The starting design is a nanobody that sits across helices and loops of an XRE-family helix-turn-helix transcriptional regulator from Streptosporangium.

Target: MIDPHIAELLGIDPEAPETRRELRAAERDVRLIEELVRLRRARGLTQAQVAERMSRTQPAVSDFERLGGDPHLSTIRRYALAIGAEVTYVVSELDDPPSGPLEHAGER

Starting design: QLQLVESGGGLVQAGGSMRLSCAASRNIESYLVGWHRQAPGKQRELVAKIFDGTTDYADSVKGRFTISRDNTKNTVYLQMNSLKVEDTAVYYCAAFSFHLWKLYWGQGTQVTVSS

Here is the predicted structure of the unmutated complex.
Amino acid sequence: MIDPHIAELLGIDPEAPETRRELRAAERDVRLIEELVRLRRARGLTQAQVAERMSRTQPAVSDFERLGGDPHLSTIRRYALAIGAEVTYVVSELDDPPSGPLEHAGER
Amino acid sequence: QLQLVESGGGLVQAGGSMRLSCAASRNIESYLVGWHRQAPGKQRELVAKIFDGTTDYADSVKGRFTISRDNTKNTVYLQMNSLKVEDTAVYYCAAFSFHLWKLYWGQGTQVTVSS
């Protein structure tokens, strides 16, 4: 649950469905990256070795693993390939889907 | 670690214009970014925010201020037009990451509007 004080500072409704969905989506993104990092480590690969395979720098791989930004899908796929992994997706229906134009997290 | 550096503040006459910049040390496209201000003796207040292309403004600045972003420069701007003496404050850039659940602040830049 979003801290009500932070929500007020940012001008967002912490109870809005779109805010909660954005938070849960962000948590899934973090878990995806954590799973990839666990597989990298299980395969005995260093960040430098992954960076070389990706034609990127070690700081760029480190930044990817911290999820400080919003990586492109192509970056996620390239990282997965570099560690010998494949990412698959499951799409599920919401119980109460929104109708009409979507609101972004933080709108009131 | 994300670092935010504000610039563009200074002295301006009432009715004038000024643009503030908030330069981020990395890509902040997925962040909720806001401009806040704190006048002497007052609490810091949200002035404008941008998230995923959607913008929102405090009533006191609506129509006069515009927030925008240039993702190629990792920079968020606040264009301030028709400035009033009551707009005098320290302006802060803030960025919130839903991934890290963390709020980052810049050091602030002074805006002084003289009559």

Numbering is sequential along each chain, without an antibody scheme. In CDR1, Arg26 forms a salt bridge with target Asp63. In CDR2, Lys49 hydrogen-bonds to the target backbone at Leu10, Gly11 and Gly106. CDR3 lays Phe96 against target Ile6 and Leu10, and Phe98 against target Glu22 and Leu23. All structures and binding effects here are computed, and none has been tested experimentally.

## Design 1

Q: What happens when the binder's Asp56 changes to Gly and His99 to Arg?

A: Predicted affinity rises, making this the working design on which further mutations build. Arg99 keeps histidine's packing against target Ala26, Asp29 and Leu67, adding salt bridges to Asp29 and Asp70 and a hydrogen bond to the Gly69 backbone. Gly56 only grazes the target. Arginine plausibly suits this acidic patch, though the mutations arrive together.

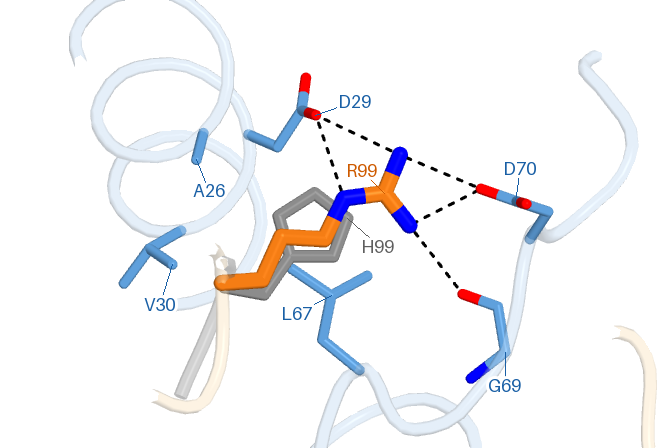
His99 to Arg (old side chain gray, new orange), with target Ala26, Asp29 and Asp70 in blue. These views use one predicted model apiece and draw its polar contacts as dashes; a bond that most other predictions lack is treated as absent in the text.

## Design 2

Q: What does Asp52 to Gly do in CDR2?

A: Predicted affinity holds level, and the mutation is not kept. Hydrogen bonds and packing with target His104 dwindle to a light touch, so they seem dispensable.

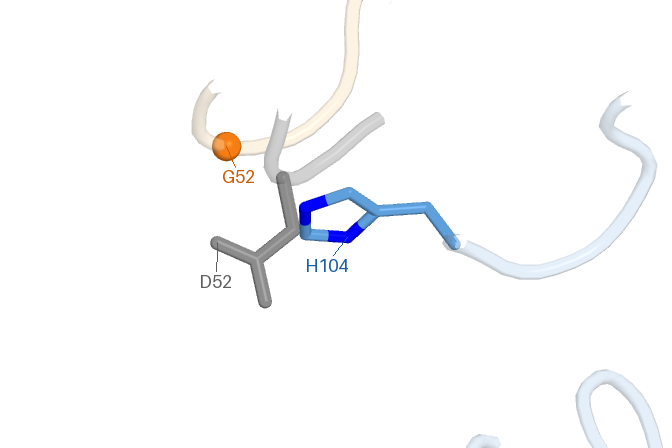
Asp52 to Gly beside target His104.

## Design 3

Q: How does Asp52 to Leu fare with Leu100 to Tyr?

A: The pair comes out behind in the prediction. Leu52 leaves target His104 for Asp70, and Tyr100 rests against target Arg66. The binder shifts and Arg26 loses its salt bridge; either mutation could be responsible.

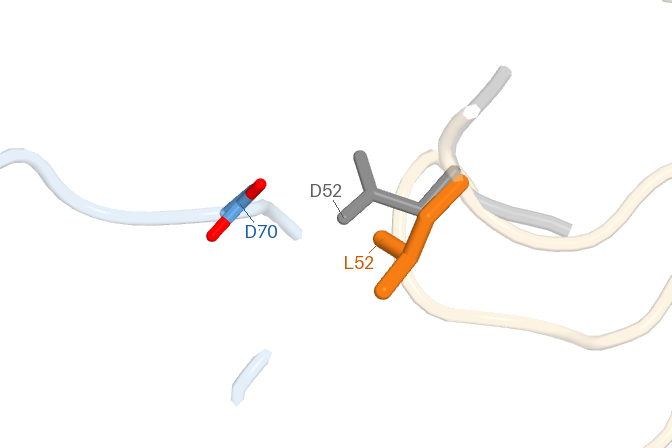
Asp52 to Leu near target Asp70, with the old binder laid onto the new pose.

## Design 4

Q: What about Gly53 to Thr?

A: The prediction hardly moves, so Gly53 stays. Neither residue steadily touches the target, although neighboring Asp52 loses contacts with target His104.

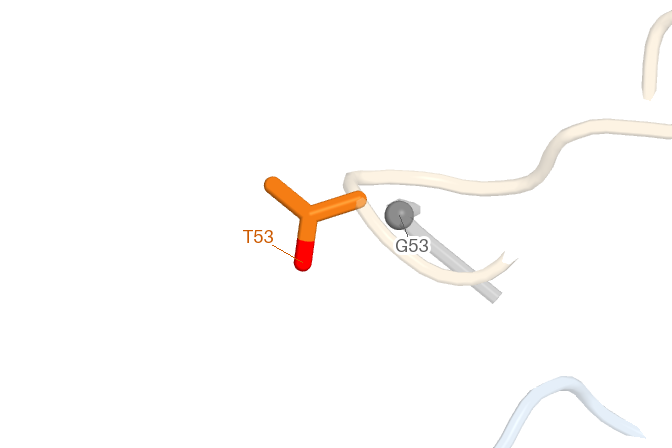
Gly53 to Thr, with no target residue close enough to draw.

## Design 5

Q: What follows from Asp52 to Gly plus Arg99 to Ala?

A: Predicted affinity falls sharply, and no reliable pose emerges. Gly52 alone is neutral, which points to Ala99, probably too short to replace arginine's contacts.

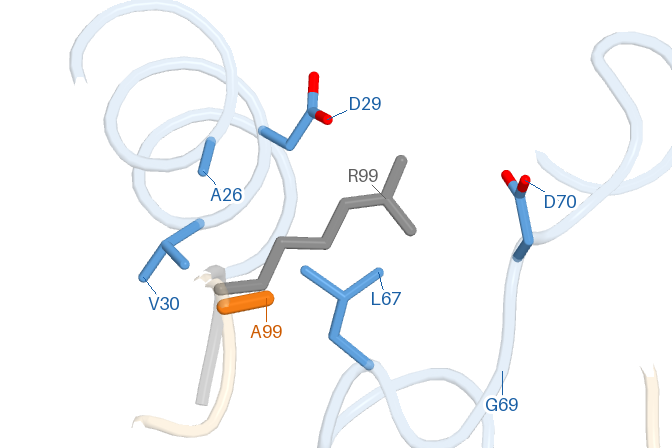
Arg99 to Ala near target Ala26, Asp29 and Asp70.

## Design 6

Q: Does Thr54 to Ser matter in CDR2?

A: Predicted binding is about the same, and Thr54 stays. Serine trades threonine's contacts with target His104 for a hydrogen bond to the target's Leu102 backbone.

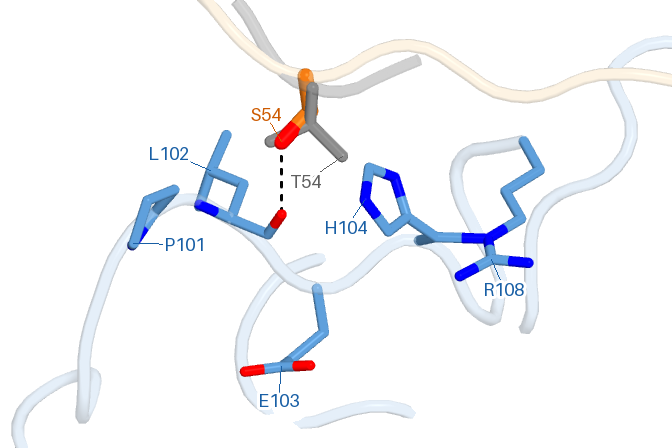
Thr54 to Ser beside target Leu102 and His104.

## Design 7

Q: What if Thr54 to Ser comes with Gly56 to Asp?

A: The prediction is level, and neither is kept. Ser54 meets target His104 and hydrogen-bonds to Glu107, while Asp56 makes no lasting contact. Restoring Asp56 costs little, suggesting that Arg99 drives the gain in Design 1.

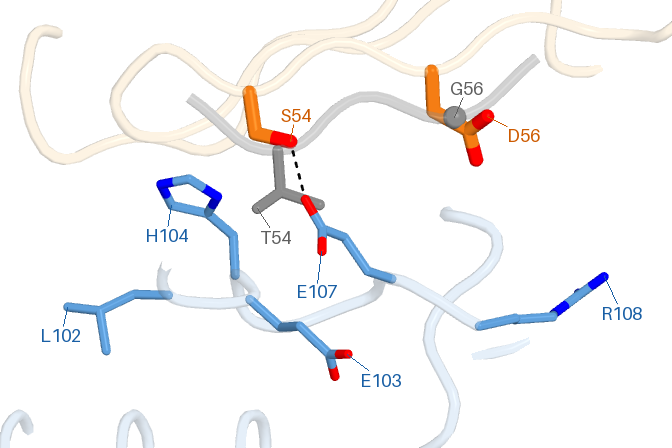
Thr54 to Ser and Gly56 to Asp near target His104 and Glu107.

## Design 8

Q: How do Arg26 to His and Thr54 to Gly fare?

A: They come out ahead in the prediction and enter the working design. His26 replaces the salt bridge to target Asp63 with a hydrogen bond and packing, while Gly54 largely releases target His104. Binder Asn27 gains contacts with target Asp70. CDR1 may fit more closely, but neither mutation is isolated.

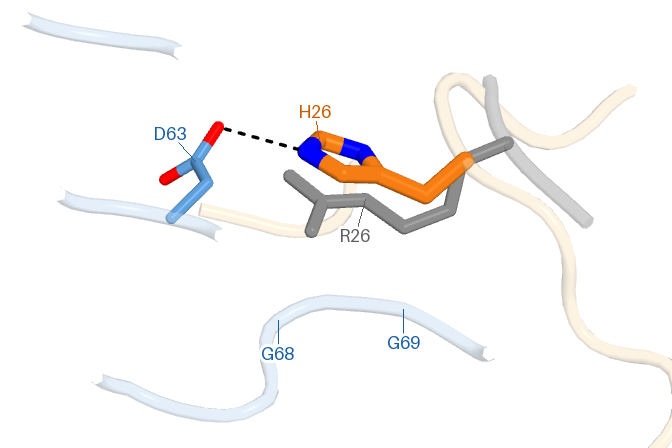
Arg26 to His beside target Asp63 and Gly68.

## Design 9

Q: What comes of Lys49 to Gln with Arg99 to Trp?

A: The pair is predicted to impair binding severely, leaving the pose uncertain. Glutamine may not reproduce lysine's bonds to the target backbone, and rigid tryptophan may fit poorly where arginine lies.

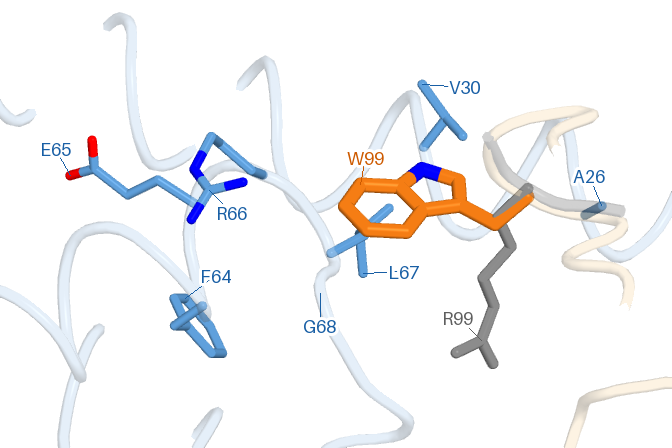
Arg99 to Trp, laid onto the earlier pose, near target Ala26, Val30 and Leu67.

## Design 10

Q: And His26 to Leu with Phe98 to Leu?

A: Predicted affinity falls. Leu26 cannot keep the hydrogen bond to target Asp63. Leu98, smaller than the aromatic ring, retains target Leu23 but loses Ile12 and Glu22. Either loss could matter.

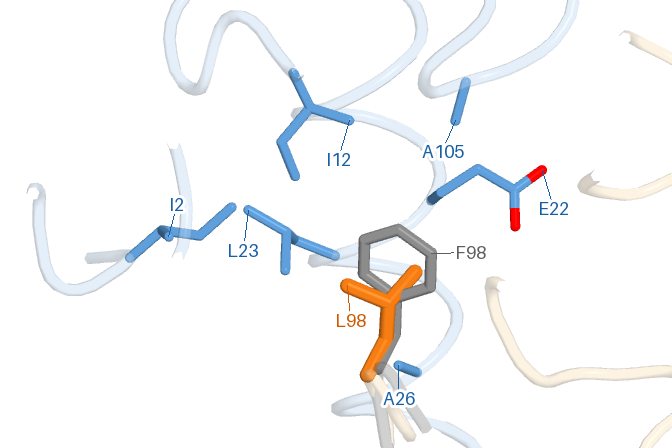
Phe98 to Leu among target Ile12, Glu22 and Leu23.

## Design 11

Q: What is the effect of Asp52 to His?

A: Predicted affinity barely changes, so Asp52 remains. Histidine also lies against target His104, consistent with a fairly tolerant position.

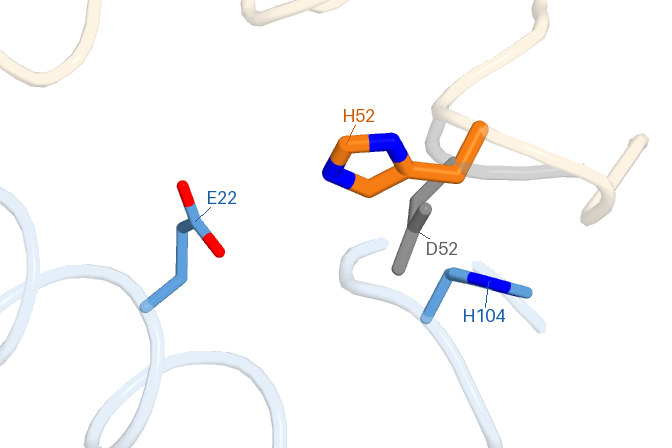
Asp52 to His near target Glu22 and His104.

## Design 12

Q: What do Ser30 to His and Tyr31 to Ser do in CDR1?

A: This design comes out far behind in the prediction. His30 hydrogen-bonds to target Asp70 but loses serine's packing there. Ser31 gives up tyrosine's contacts with target Gly68 and Gly69, probably for lack of reach.

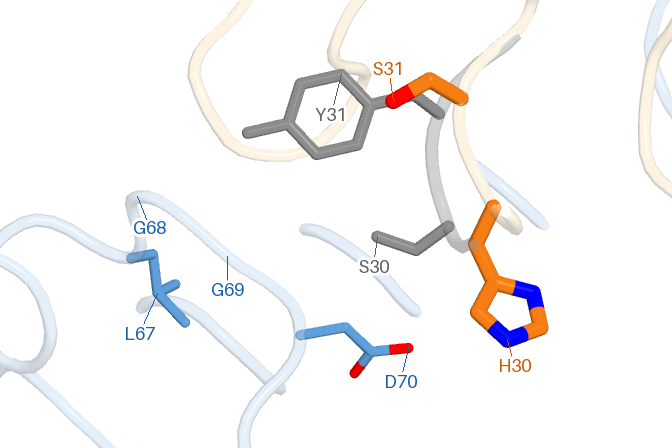
Ser30 to His and Tyr31 to Ser along target Gly68, Gly69 and Asp70.

## Design 13

Q: How about Lys49 to Met with Phe98 to Glu?

A: Predicted affinity falls steeply, and the binder cannot be placed with confidence. Methionine lacks lysine's hydrogen-bonding amino group, and glutamate would bring negative charge toward target Glu22. Both may contribute.

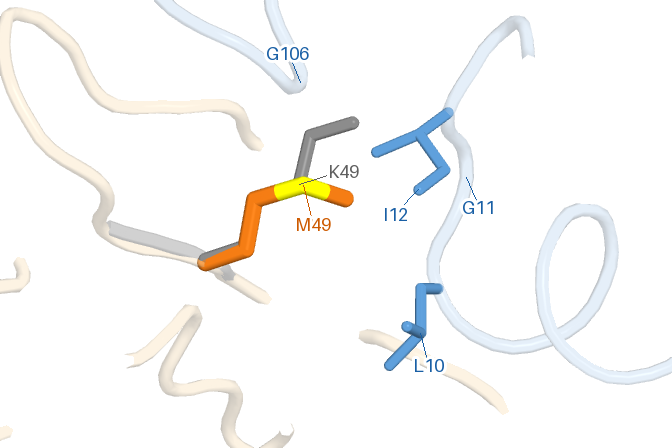
Lys49 to Met, laid onto the earlier pose, near target Leu10, Gly11 and Gly106.

## Design 14

Q: What happens with Glu29 to Asn and Ser30 to Glu?

A: Together they are predicted to impair binding greatly. Asn29 removes one negative charge near target Asp70, but Glu30 puts another where serine fits closely, probably causing repulsion. Binder His26 and Asn27 also lose hydrogen bonds.

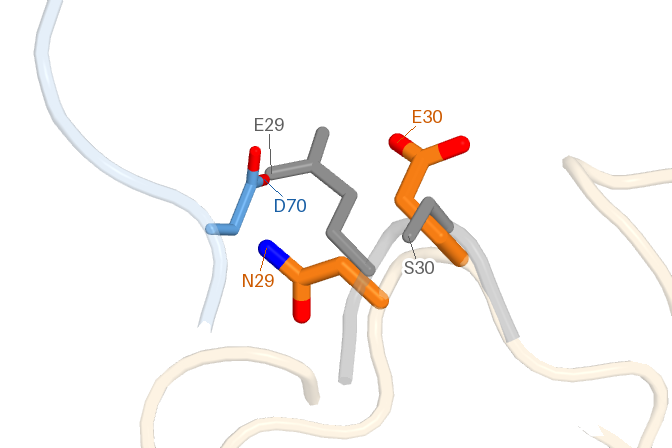
Glu29 to Asn and Ser30 to Glu beside target Asp70.

## Design 15

Q: What does Arg99 to Asn do alone?

A: It comes out far behind in the prediction, without a dependable pose. Short, polar asparagine probably supplies neither arginine's packing nor its reach toward the target's aspartates.

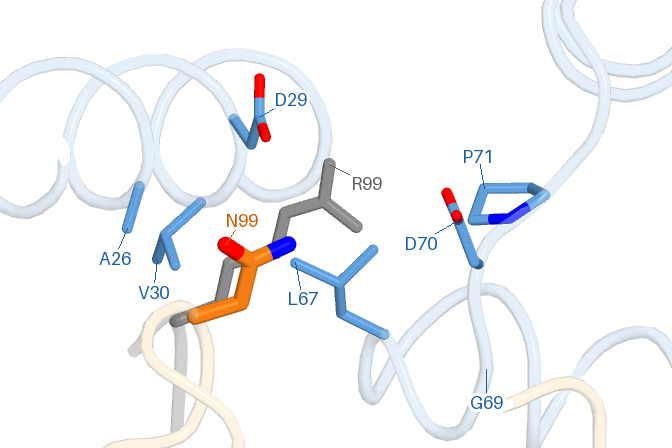
Arg99 to Asn near target Ala26, Asp29 and Asp70.

## Design 16

Q: How does Trp101 to Gln fare in CDR3?

A: It is predicted to improve binding and joins the working design. Glutamine only brushes target Met1, Ile2 and Leu23, where tryptophan packs. Binder Phe96 now reaches target Ile2, while CDR1 loses some hydrogen bonds. These contacts do not clearly explain the gain.

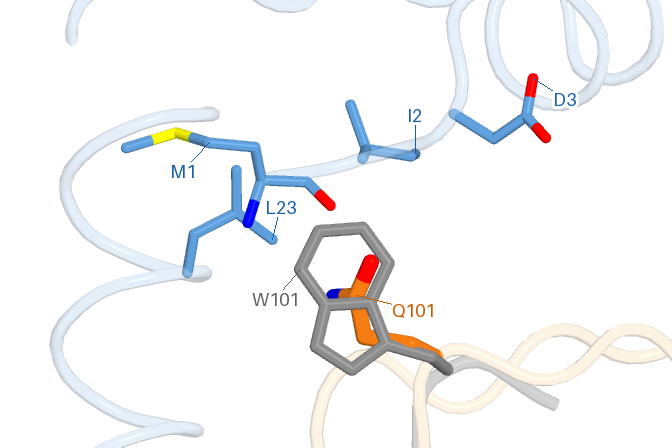
Trp101 to Gln near target Met1, Ile2 and Leu23.

## Design 17

Q: What results from Phe98 to Asn with Arg99 to Gly?

A: Predicted affinity falls a long way, and the pose is unresolved. Removing adjacent large side chains probably strips CDR3 of its hold on the target helix bearing Leu23 and Ala26.

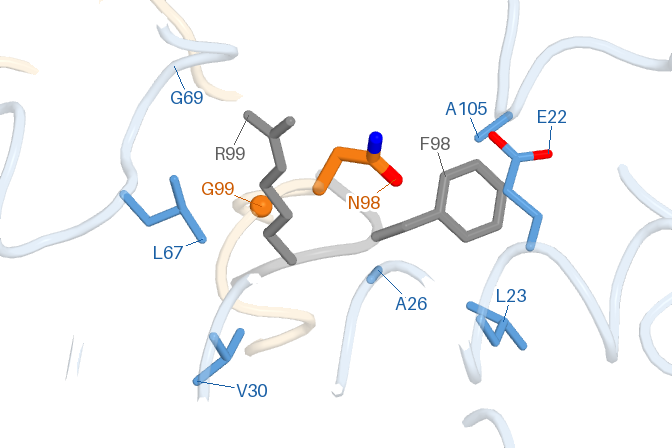
Phe98 to Asn and Arg99 to Gly near target Glu22, Leu23 and Ala26.

## Design 18

Q: And Leu32 to Glu with Phe98 to Asn?

A: The prediction puts this pair far behind. Glu32 exchanges leucine's contact with target Leu10 for one with Ile12, and Asn98 merely skims target Glu22 and Leu23. Polar replacements seem ill suited to these largely nonpolar contacts.

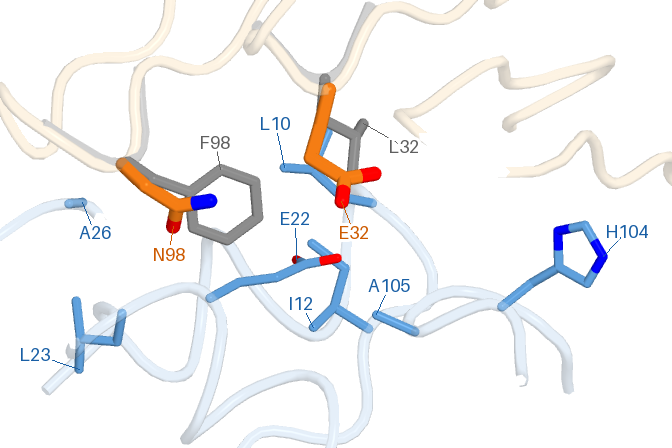
Leu32 to Glu and Phe98 to Asn near target Leu10, Ile12 and Leu23.

## Design 19

Q: What do Arg99 to Met and Gln101 to Arg do?

A: Predicted affinity rises, and both are kept. Met99 gives up the salt bridges and packs against target Ala26 and Val30. Arg101 hydrogen-bonds to the target's Met1 backbone and rests on Leu23, while binder His26 and Asn27 gain hydrogen bonds. The credit cannot be divided, but charge at position 99 appears unnecessary in this combination.

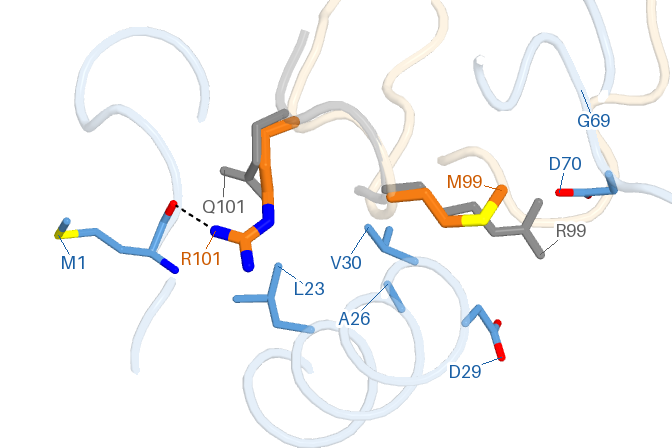
Arg99 to Met and Gln101 to Arg near target Met1, Leu23, Ala26 and Val30.

## What the target wants

Design 19 ranks best among these variants, far ahead of the start in predicted affinity and with a confidently modeled interface. It carries His26, Gly54, Gly56, Met99 and Arg101.

Final design: QLQLVESGGGLVQAGGSMRLSCAASHNIESYLVGWHRQAPGKQRELVAKIFDGGTGYADSVKGRFTISRDNTKNTVYLQMNSLKVEDTAVYYCAAFSFMLRKLYWGQGTQVTVSS

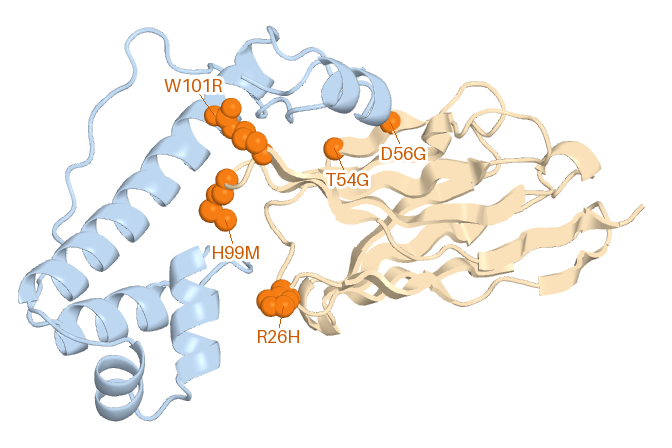
The final complex, with the target pale blue, the binder pale orange and side chains that differ from the start as orange spheres.

In the binder's CDR3, the predictions favor aromatic Phe98 against target Glu22 and Leu23, and a long, flexible side chain at 99: arginine, or methionine alongside Arg101. At 101, glutamine is preferred to bulky tryptophan. Phe96 covers a nonpolar patch but is never varied.

Elsewhere, the predictions favor His26 near target Asp63, small Ser30 beside target Asp70, aromatic Tyr31, nonpolar Leu32, and Lys49 donating hydrogen bonds to the target backbone, although this evidence comes from paired mutations. Binder positions 52, 53, 54 and 56 are more forgiving. The changes to avoid, by prediction, are short side chains at 99, smaller or polar ones at 98, loss of lysine at 49, and negative charge at 30.